Mutational analysis of a minibinder against a pentapeptide repeat-containing protein

The target was a pentapeptide repeat-containing protein from an unclassified member of Candidatus Peregrinibacteria, possibly a single domain of it.

Target sequence: MDVDAFIKFIETNDVLTGKFEFCRNEDLMDLDFVNKRFVDFELRGGDYASGSFINCTFDRVLFKDLTLVGVSFGNCDFIDCKLSNVESDFSLSNCRIGHFTTTQESF

Starting minibinder sequence: QETYHVKILPPYRNEKGEPMAPLLAITEDGSVRIFVEGEILNSLDELEEKYPDNPDIQKIVELARQ

Computed backbone of the complex, before any changes:
């Protein structure tokens, strides 16, 4: 999927659902996502380093095969989210964290 | 209201053989929280106590204490 099309999709919708896939190193760095509701949303791949999610809800969201190094989540709610093969570190400020499942495919 | 610096720790296999990973969250004042299999633990000691016979967990705890 084209990065610019993905960003436009995010920017033009307040409630987001779907399955999106990028190469792990796809440059999605320094992006800021504000006031979004991700629902039944799969995000596979991409490097989101140094970006932020502010006032977002993640309801049944999968983060897979991607990098969240230096990402900040502020005032976010996580409900039934999954992390698989995700590279950290990231920060959570004023977030509510429900059931959270983390997996890695290799030891 | 707290801010956590979160690191995903090395993987372990649970009792069902599924590959899992704990999330280590450290506050600015150095307090520890560990998110694992839907629970929140307050120390590496609690993680070790919850999974006392898991060699992957033993290795995770050893590495994290370095």

All structures and all changes in binding described here came from computation, and none was measured.

The first mutant carried I8T/Y12V. In the starting binder, I8 on the first strand lay against target residues V86, S88 and T102 and made a backbone hydrogen bond to S88, while Y12 on the second strand grazed the target's F107. Predicted affinity was lower, and the starting design remained the parent sequence. No reliable bound structure emerged. Threonine is smaller and more polar than isoleucine and may have suited the surface around V86 less well, but its effect could not be separated from the loss of the tyrosine.

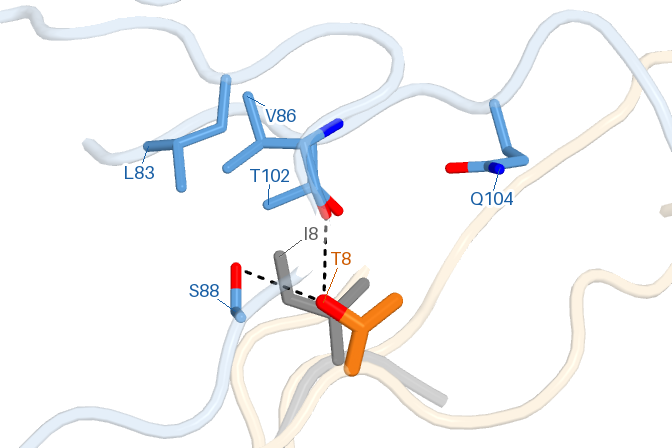
Position 8 of the I8T mutation beside target residues L83, V86, S88, T102 and Q104, with the old side chain in gray, the new one in orange and the target's residues in blue. Dashes in these pictures mark polar contacts in a single prediction; the discussion ignores those that don't recur across predictions.

G38D added an acidic side chain to a binder loop, where the glycine had made only marginal contact with the target's F100. Predicted affinity was essentially unchanged, and the mutation was not kept. The aspartate rested against the target's H99 and formed a hydrogen bond with it. If that bond was exposed to solvent, it may have done little more than replace bonds to water.

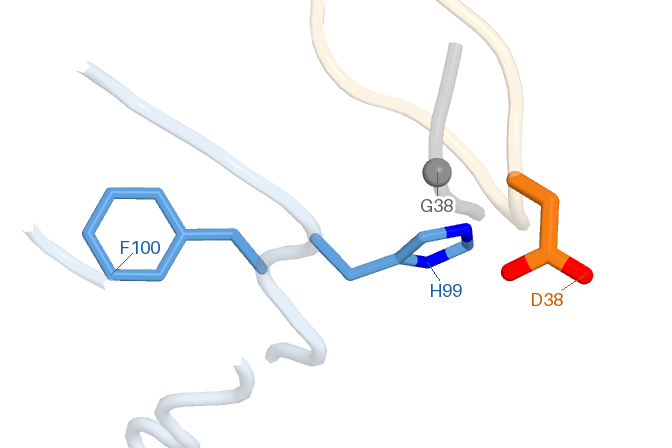
The G38D mutation with target residues H99 and F100.

In the binder's third strand, L23F replaced a leucine that sat against F100 of the target. This mutant had a much higher predicted affinity and became the parent sequence. The phenylalanine retained the contact with F100 and also reached target residues L83, F90 and I97, while the binder's I8 gained contacts with L83 and F90. The backbone hydrogen bond to the target's T102 passed from binder A21 to P19, and P11 lost contact with the target's Q104. The large, flat ring probably filled a hydrophobic hollow that leucine had occupied only in part, letting the neighbouring residues settle around it.

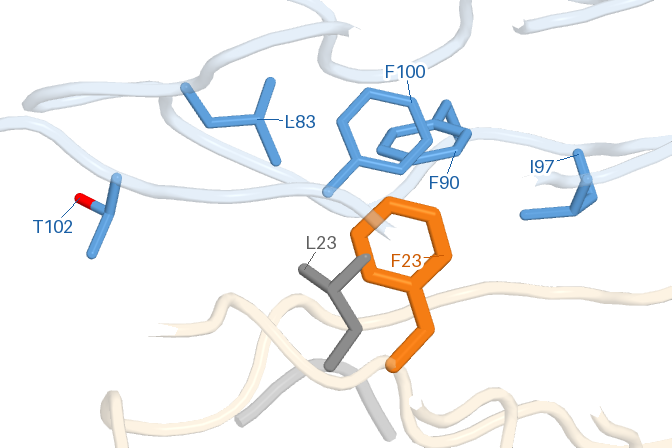
The L23F mutation with target residues L83, F90, I97, F100 and T102.

F35L altered the binder's fourth strand, where the phenylalanine leaned on the target's I97. The change made little difference to predicted affinity, so the parent sequence kept F35. Leucine only brushed target residues L92 and I97. The binder's F23 also lost contact with I97, while T3 moved against the target's S93. Close packing on I97 thus appeared to be dispensable, at least while position 35 stayed hydrophobic.

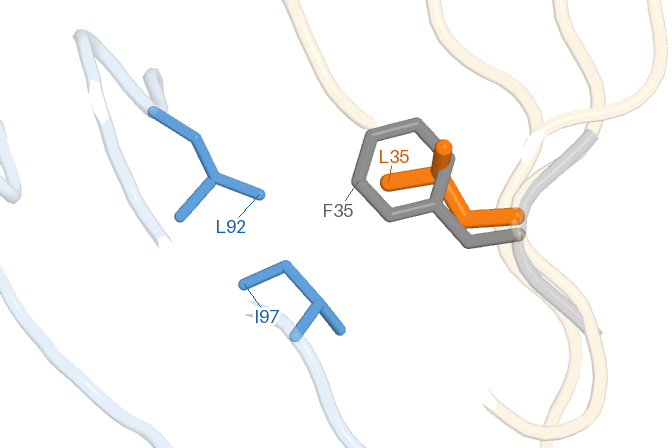
The F35L mutation with target residues L92 and I97.

F23Y added a hydroxyl group to the binder ring that lay among target residues L83, F90, I97 and F100. Predicted affinity was lower, and phenylalanine was retained. Tyrosine still met F100 and now touched T102, but it no longer packed against L83, F90 or I97. The surroundings partly reverted to their starting arrangement: the binder's I8 left F90 for T102, P11 regained Q104, and the backbone bond to T102 returned from P19 to A21. A polar hydroxyl is costly to bury among hydrocarbon side chains, which probably kept the ring out of the hollow.

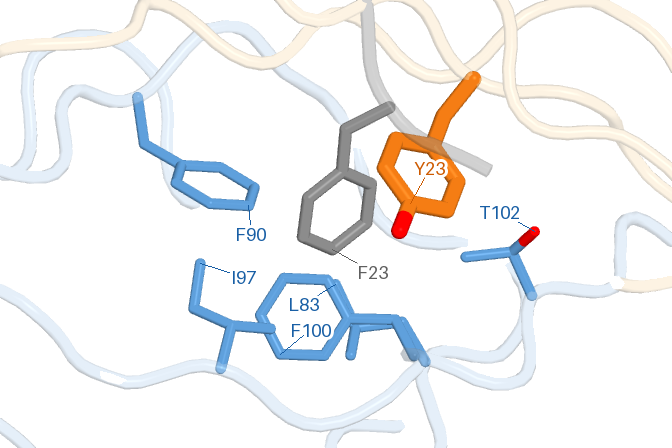
The F23Y mutation with target residues L83, F90, I97, F100 and T102.

With F23I, the same ring and its contacts with the target's L83, F90, I97 and F100 were exchanged for a branched aliphatic side chain. The result was a much lower predicted affinity, and the parent sequence stood. The complex could not be modelled with confidence. Since leucine had supported a modelled interface in the starting design, shape seemed to matter as well as hydrophobicity. Isoleucine branches next to the backbone and may have placed its bulk too far from the hollow.

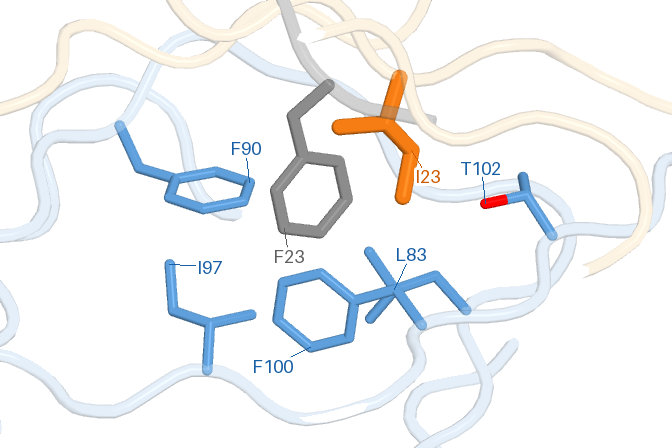
The F23I mutation with target residues L83, F90, I97, F100 and T102.

F23V placed valine at this binder position, where phenylalanine spanned the target's hydrophobic cluster from L83 and F90 to I97 and F100. Predicted affinity fell far below that of the parent sequence, and the mutant was discarded. Again there was no dependable bound structure. Valine shares the branching of isoleucine and is shorter still, so it presumably left much of the hollow empty.

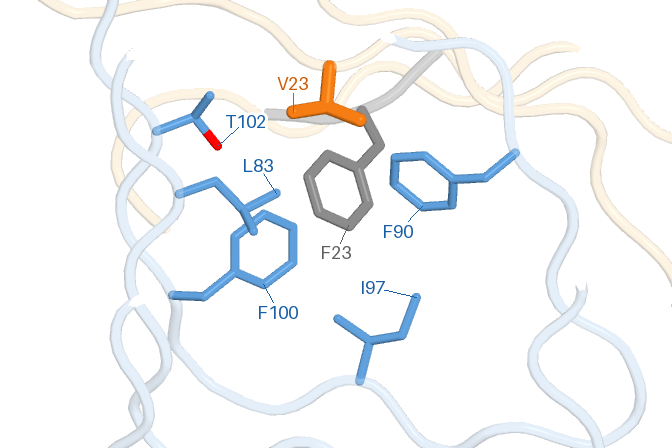
The F23V mutation with target residues L83, F90, I97, F100 and T102.

P19E changed a proline in the binder's third strand that rested on the target's T102 and shared a backbone hydrogen bond with it. The mutant and the parent sequence had similar predicted affinities, and the proline stayed. Glutamate preserved the backbone bond and made a further hydrogen bond to T102, while the binder's P11 lost contact with the target's F107. The gain and the loss may have offset each other, and the proline ring itself did not appear to be required.

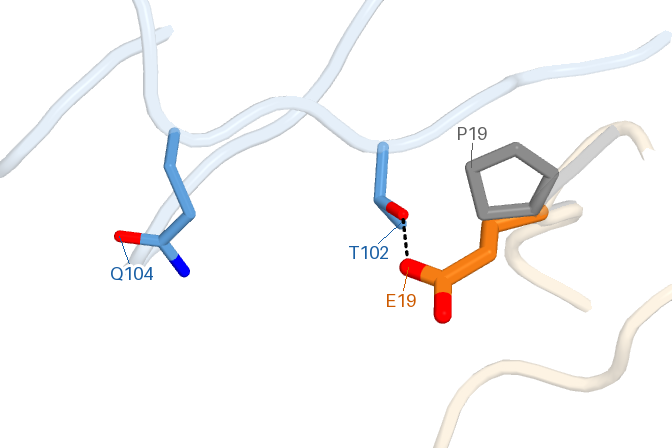
The P19E mutation with target residues T102 and Q104.

P10Q/P11F replaced adjacent prolines in the loop following the binder's first strand. P10 had no persistent contact with the target, whereas P11 lay against the target's F107. Together the mutations gave a much lower predicted affinity, and the pair was not adopted. No trustworthy binding mode was found. Removing both prolines could have loosened the loop, or the new phenylalanine could have crowded F107, but this mutant alone could not assign the loss to either mutation.

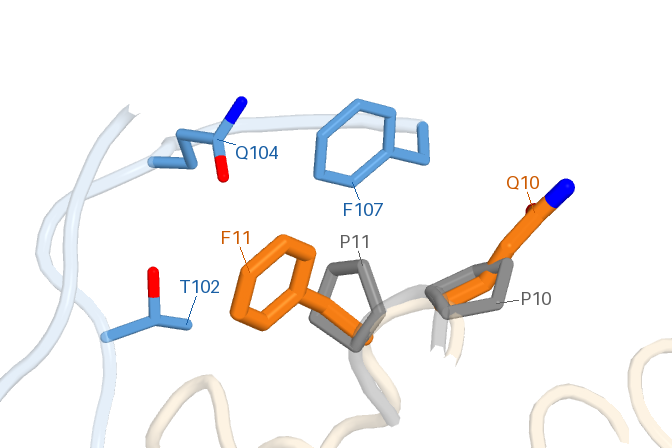
The P10Q/P11F mutant laid onto the pose of the parent sequence, with target residues T102, Q104 and F107.

E37L substituted a hydrophobic residue for a glutamate in a binder loop that made glancing contact with the target's H99. Predicted affinity dropped steeply, and the parent sequence was left as it was. The mutant gave no credible complex, and the faint original contact did not explain so large an effect. The glutamate may have contributed through its charge or by supporting the shape of the loop.

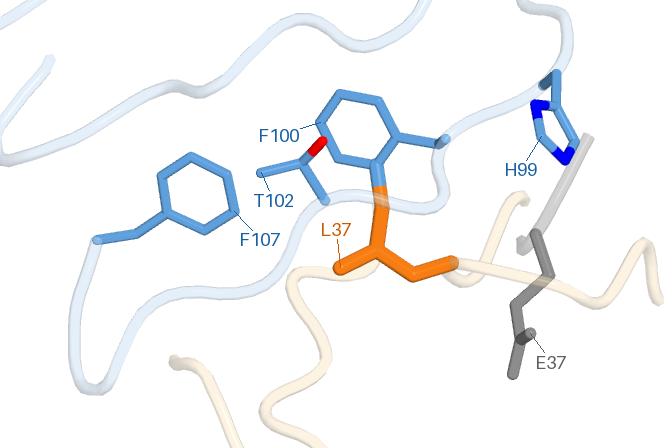
The E37L mutation with target residues H99, F100, T102 and F107.

P19V introduced valine where the binder's proline touched the target's T102 and bonded to its backbone. For this mutant, predicted affinity was far lower, so it was set aside. Its position on the target could not be established. Because glutamate had been tolerated here, loss of the proline was an unlikely explanation. A nonpolar side chain branching close to the backbone may instead have fitted poorly beside T102.

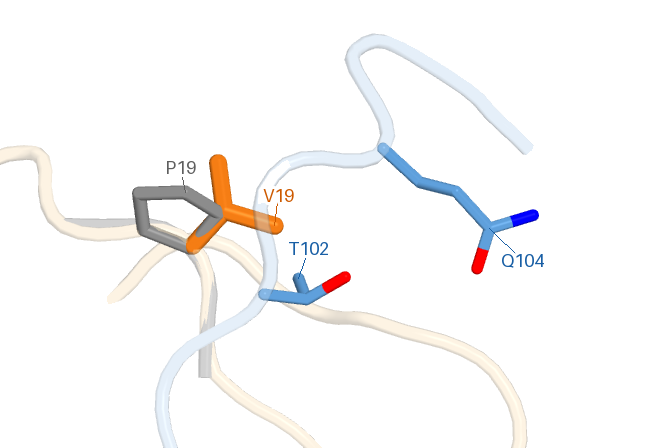
The P19V mutant laid onto the pose of the parent sequence, with target residues T102 and Q104.

P19N/A21V changed two residues of the binder's third strand. P19 packed against the target's T102 and A21 against F100, each also sharing a backbone hydrogen bond with its partner. Predicted affinity was higher, and the double mutant became the parent sequence. Both backbone bonds survived. N19 lay against the target's F107, and V21 extended the alanine's contact to L83, T101 and T102. Elsewhere in the binder, P11 gained contact with T102 and Q1 formed a hydrogen bond to the target's N94. Valine favors strands and plausibly enlarged the hydrophobic contact beside F23, but neither mutation was examined alone, so the gain belonged to the pair.

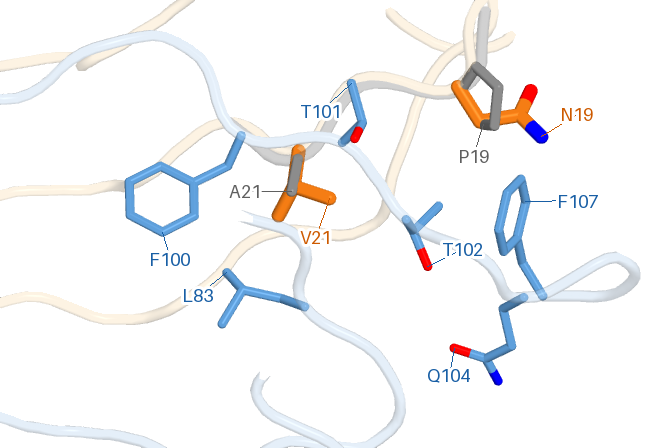
The P19N/A21V mutations with target residues L83, F100, T101, T102, Q104 and F107.

In I8K/G38A, the binder lost an isoleucine that contacted target residues L83, V86, S88 and F90 and made a backbone hydrogen bond to S88. It also lost a loop glycine that skimmed the target's I97, G98 and H99. A large fall in predicted affinity followed, and neither mutation was carried forward. No convincing complex was obtained. Placing a charged lysine against a hydrophobic surface was the likelier cause, since position 38 had accepted aspartate in an earlier parent sequence, although a contribution from the alanine could not be excluded.

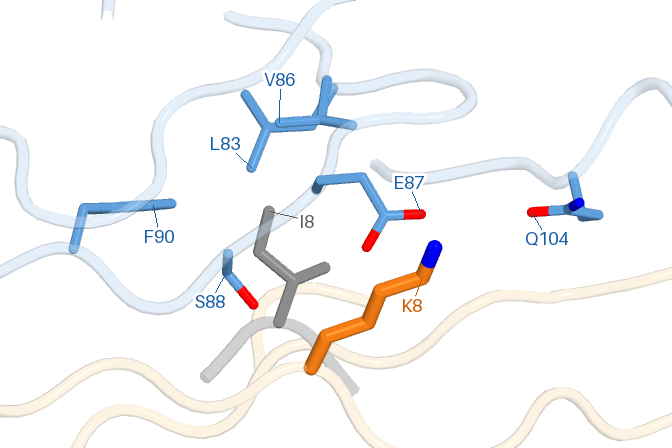
The I8K mutation with target residues L83, V86, E87, S88, F90 and Q104.

F23N put a small amide in place of the binder ring seated among the target's L83, F90, I97 and F100. Predicted affinity was much lower, and F23 remained in the parent sequence. The bound arrangement was too uncertain to describe. Asparagine probably combined two disadvantages, being too short to fill the hollow and too polar to be buried there.

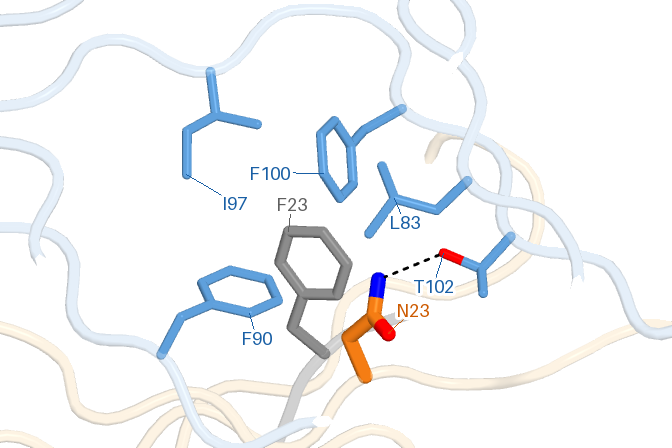
The F23N mutation with target residues L83, F90, I97, F100 and T102.

Near the binder's N-terminus, E2N replaced a glutamate in light contact with target residues L92, S93 and N94. There was no appreciable shift in predicted affinity, and the mutation was not retained. The asparagine engaged N94 through backbone hydrogen bonding, while the binder's Q1 lost its own bond to that residue. This end of the chain seemed merely to have traded one polar interaction for another.

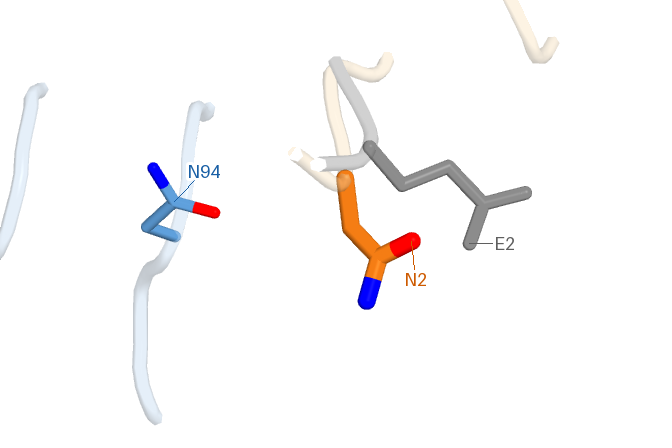
The E2N mutation with target residue N94.

Y4N removed an aromatic side chain from the binder's first strand, at a residue whose backbone was hydrogen-bonded to that of the target's L92. The mutant showed a much lower predicted affinity and was dropped. It yielded no reliable complex. The original contact did not by itself explain the loss, because asparagine can make the same backbone bond. Tyrosine is better suited to strands, however, and may have held this segment in shape for pairing with the target.

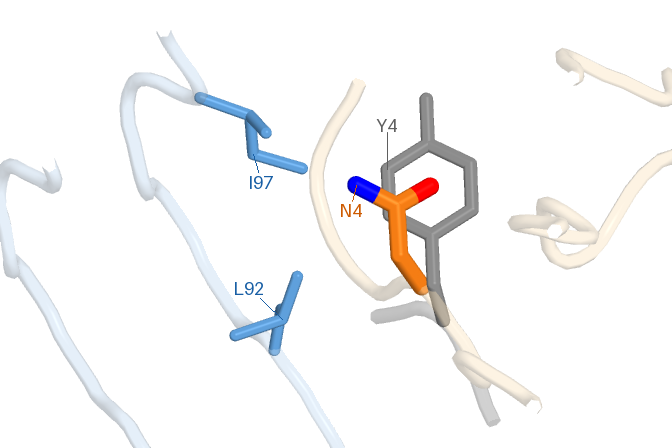
The Y4N mutation with target residues L92 and I97.

P10Q was introduced on its own, at the binder loop proline that had no lasting contact with the target. Predicted affinity rose, and this mutant became the parent sequence. The glutamine only grazed the target's F107, and the binder's Q1 lost its hydrogen bond to the target's N94, so the contacts offered no clear reason for the gain. The loop may have benefited from added freedom. The result also suggested that P11F, alone or in combination, had caused the loss in P10Q/P11F, though the parent sequences differed.

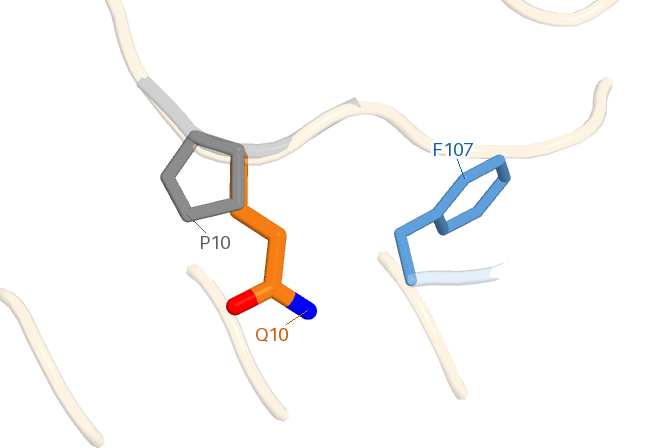
The P10Q mutation with target residue F107.

F23G removed the binder side chain that, in this parent sequence, lay against target residues L83, F90 and F100. Predicted affinity was far lower, and the parent sequence was kept. No well-defined complex was found. Glycine would have left the hollow vacant and may also have destabilized the third strand.

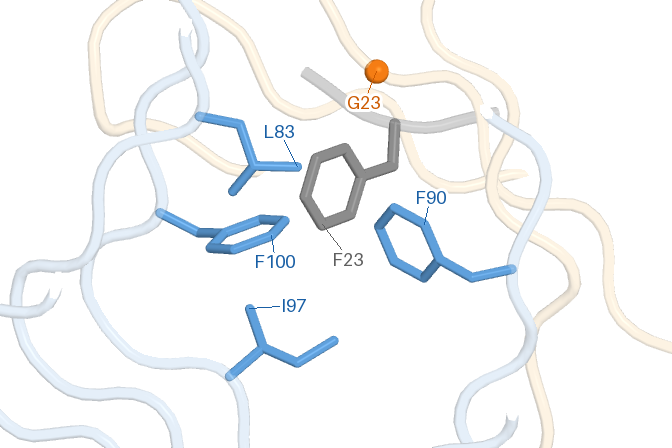
The F23G mutation with target residues L83, F90, I97 and F100.

The best design overall carried P10Q/P19N/A21V/L23F. Its predicted affinity was much higher than that of the starting design, and its interface was modelled with confidence.

Final minibinder sequence: QETYHVKILQPYRNEKGENMVPFLAITEDGSVRIFVEGEILNSLDELEEKYPDNPDIQKIVELARQ

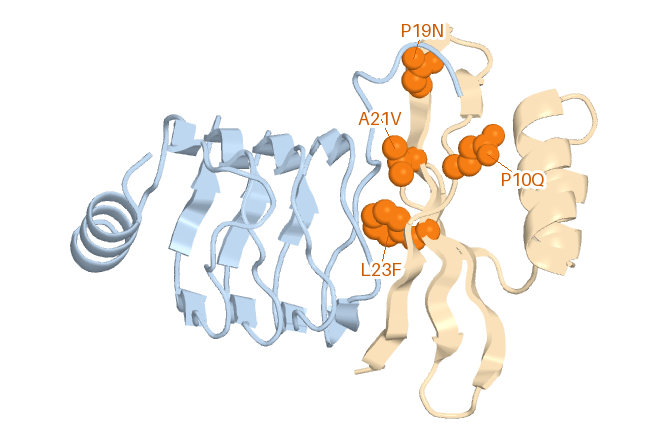
The whole final complex, with the target in pale blue, the binder in pale orange and the side chains that differ from the starting design as orange spheres.

Taken together, the predictions favored a binder that paired its backbone with two stretches of the target and filled the hydrophobic surface between them. On the first strand, binder residues Y4, V6 and I8 bonded to the target's L92, F90 and S88, with T3 bonding to S93. On the third, N19 and V21 bonded to the target's T102 and F100. Phenylalanine at binder position 23, against the target's L83, F90 and F100, gave the largest predicted gain. Leucine and tyrosine served less well there, and isoleucine, valine, asparagine and glycine were strongly disfavored.

Around that ring, the models favored hydrophobic side chains at binder positions 8 and 21, although these were only varied alongside other mutations. Position 35 accepted phenylalanine or leucine, and position 19 accepted proline, glutamate or, together with V21, asparagine. Glutamine was preferred at position 10, with P11 left in place against the target's F107. The predictions argued against asparagine in place of Y4, valine at position 19 and leucine in place of E37, while new hydrogen bonds from positions 2 and 38 brought no predicted benefit.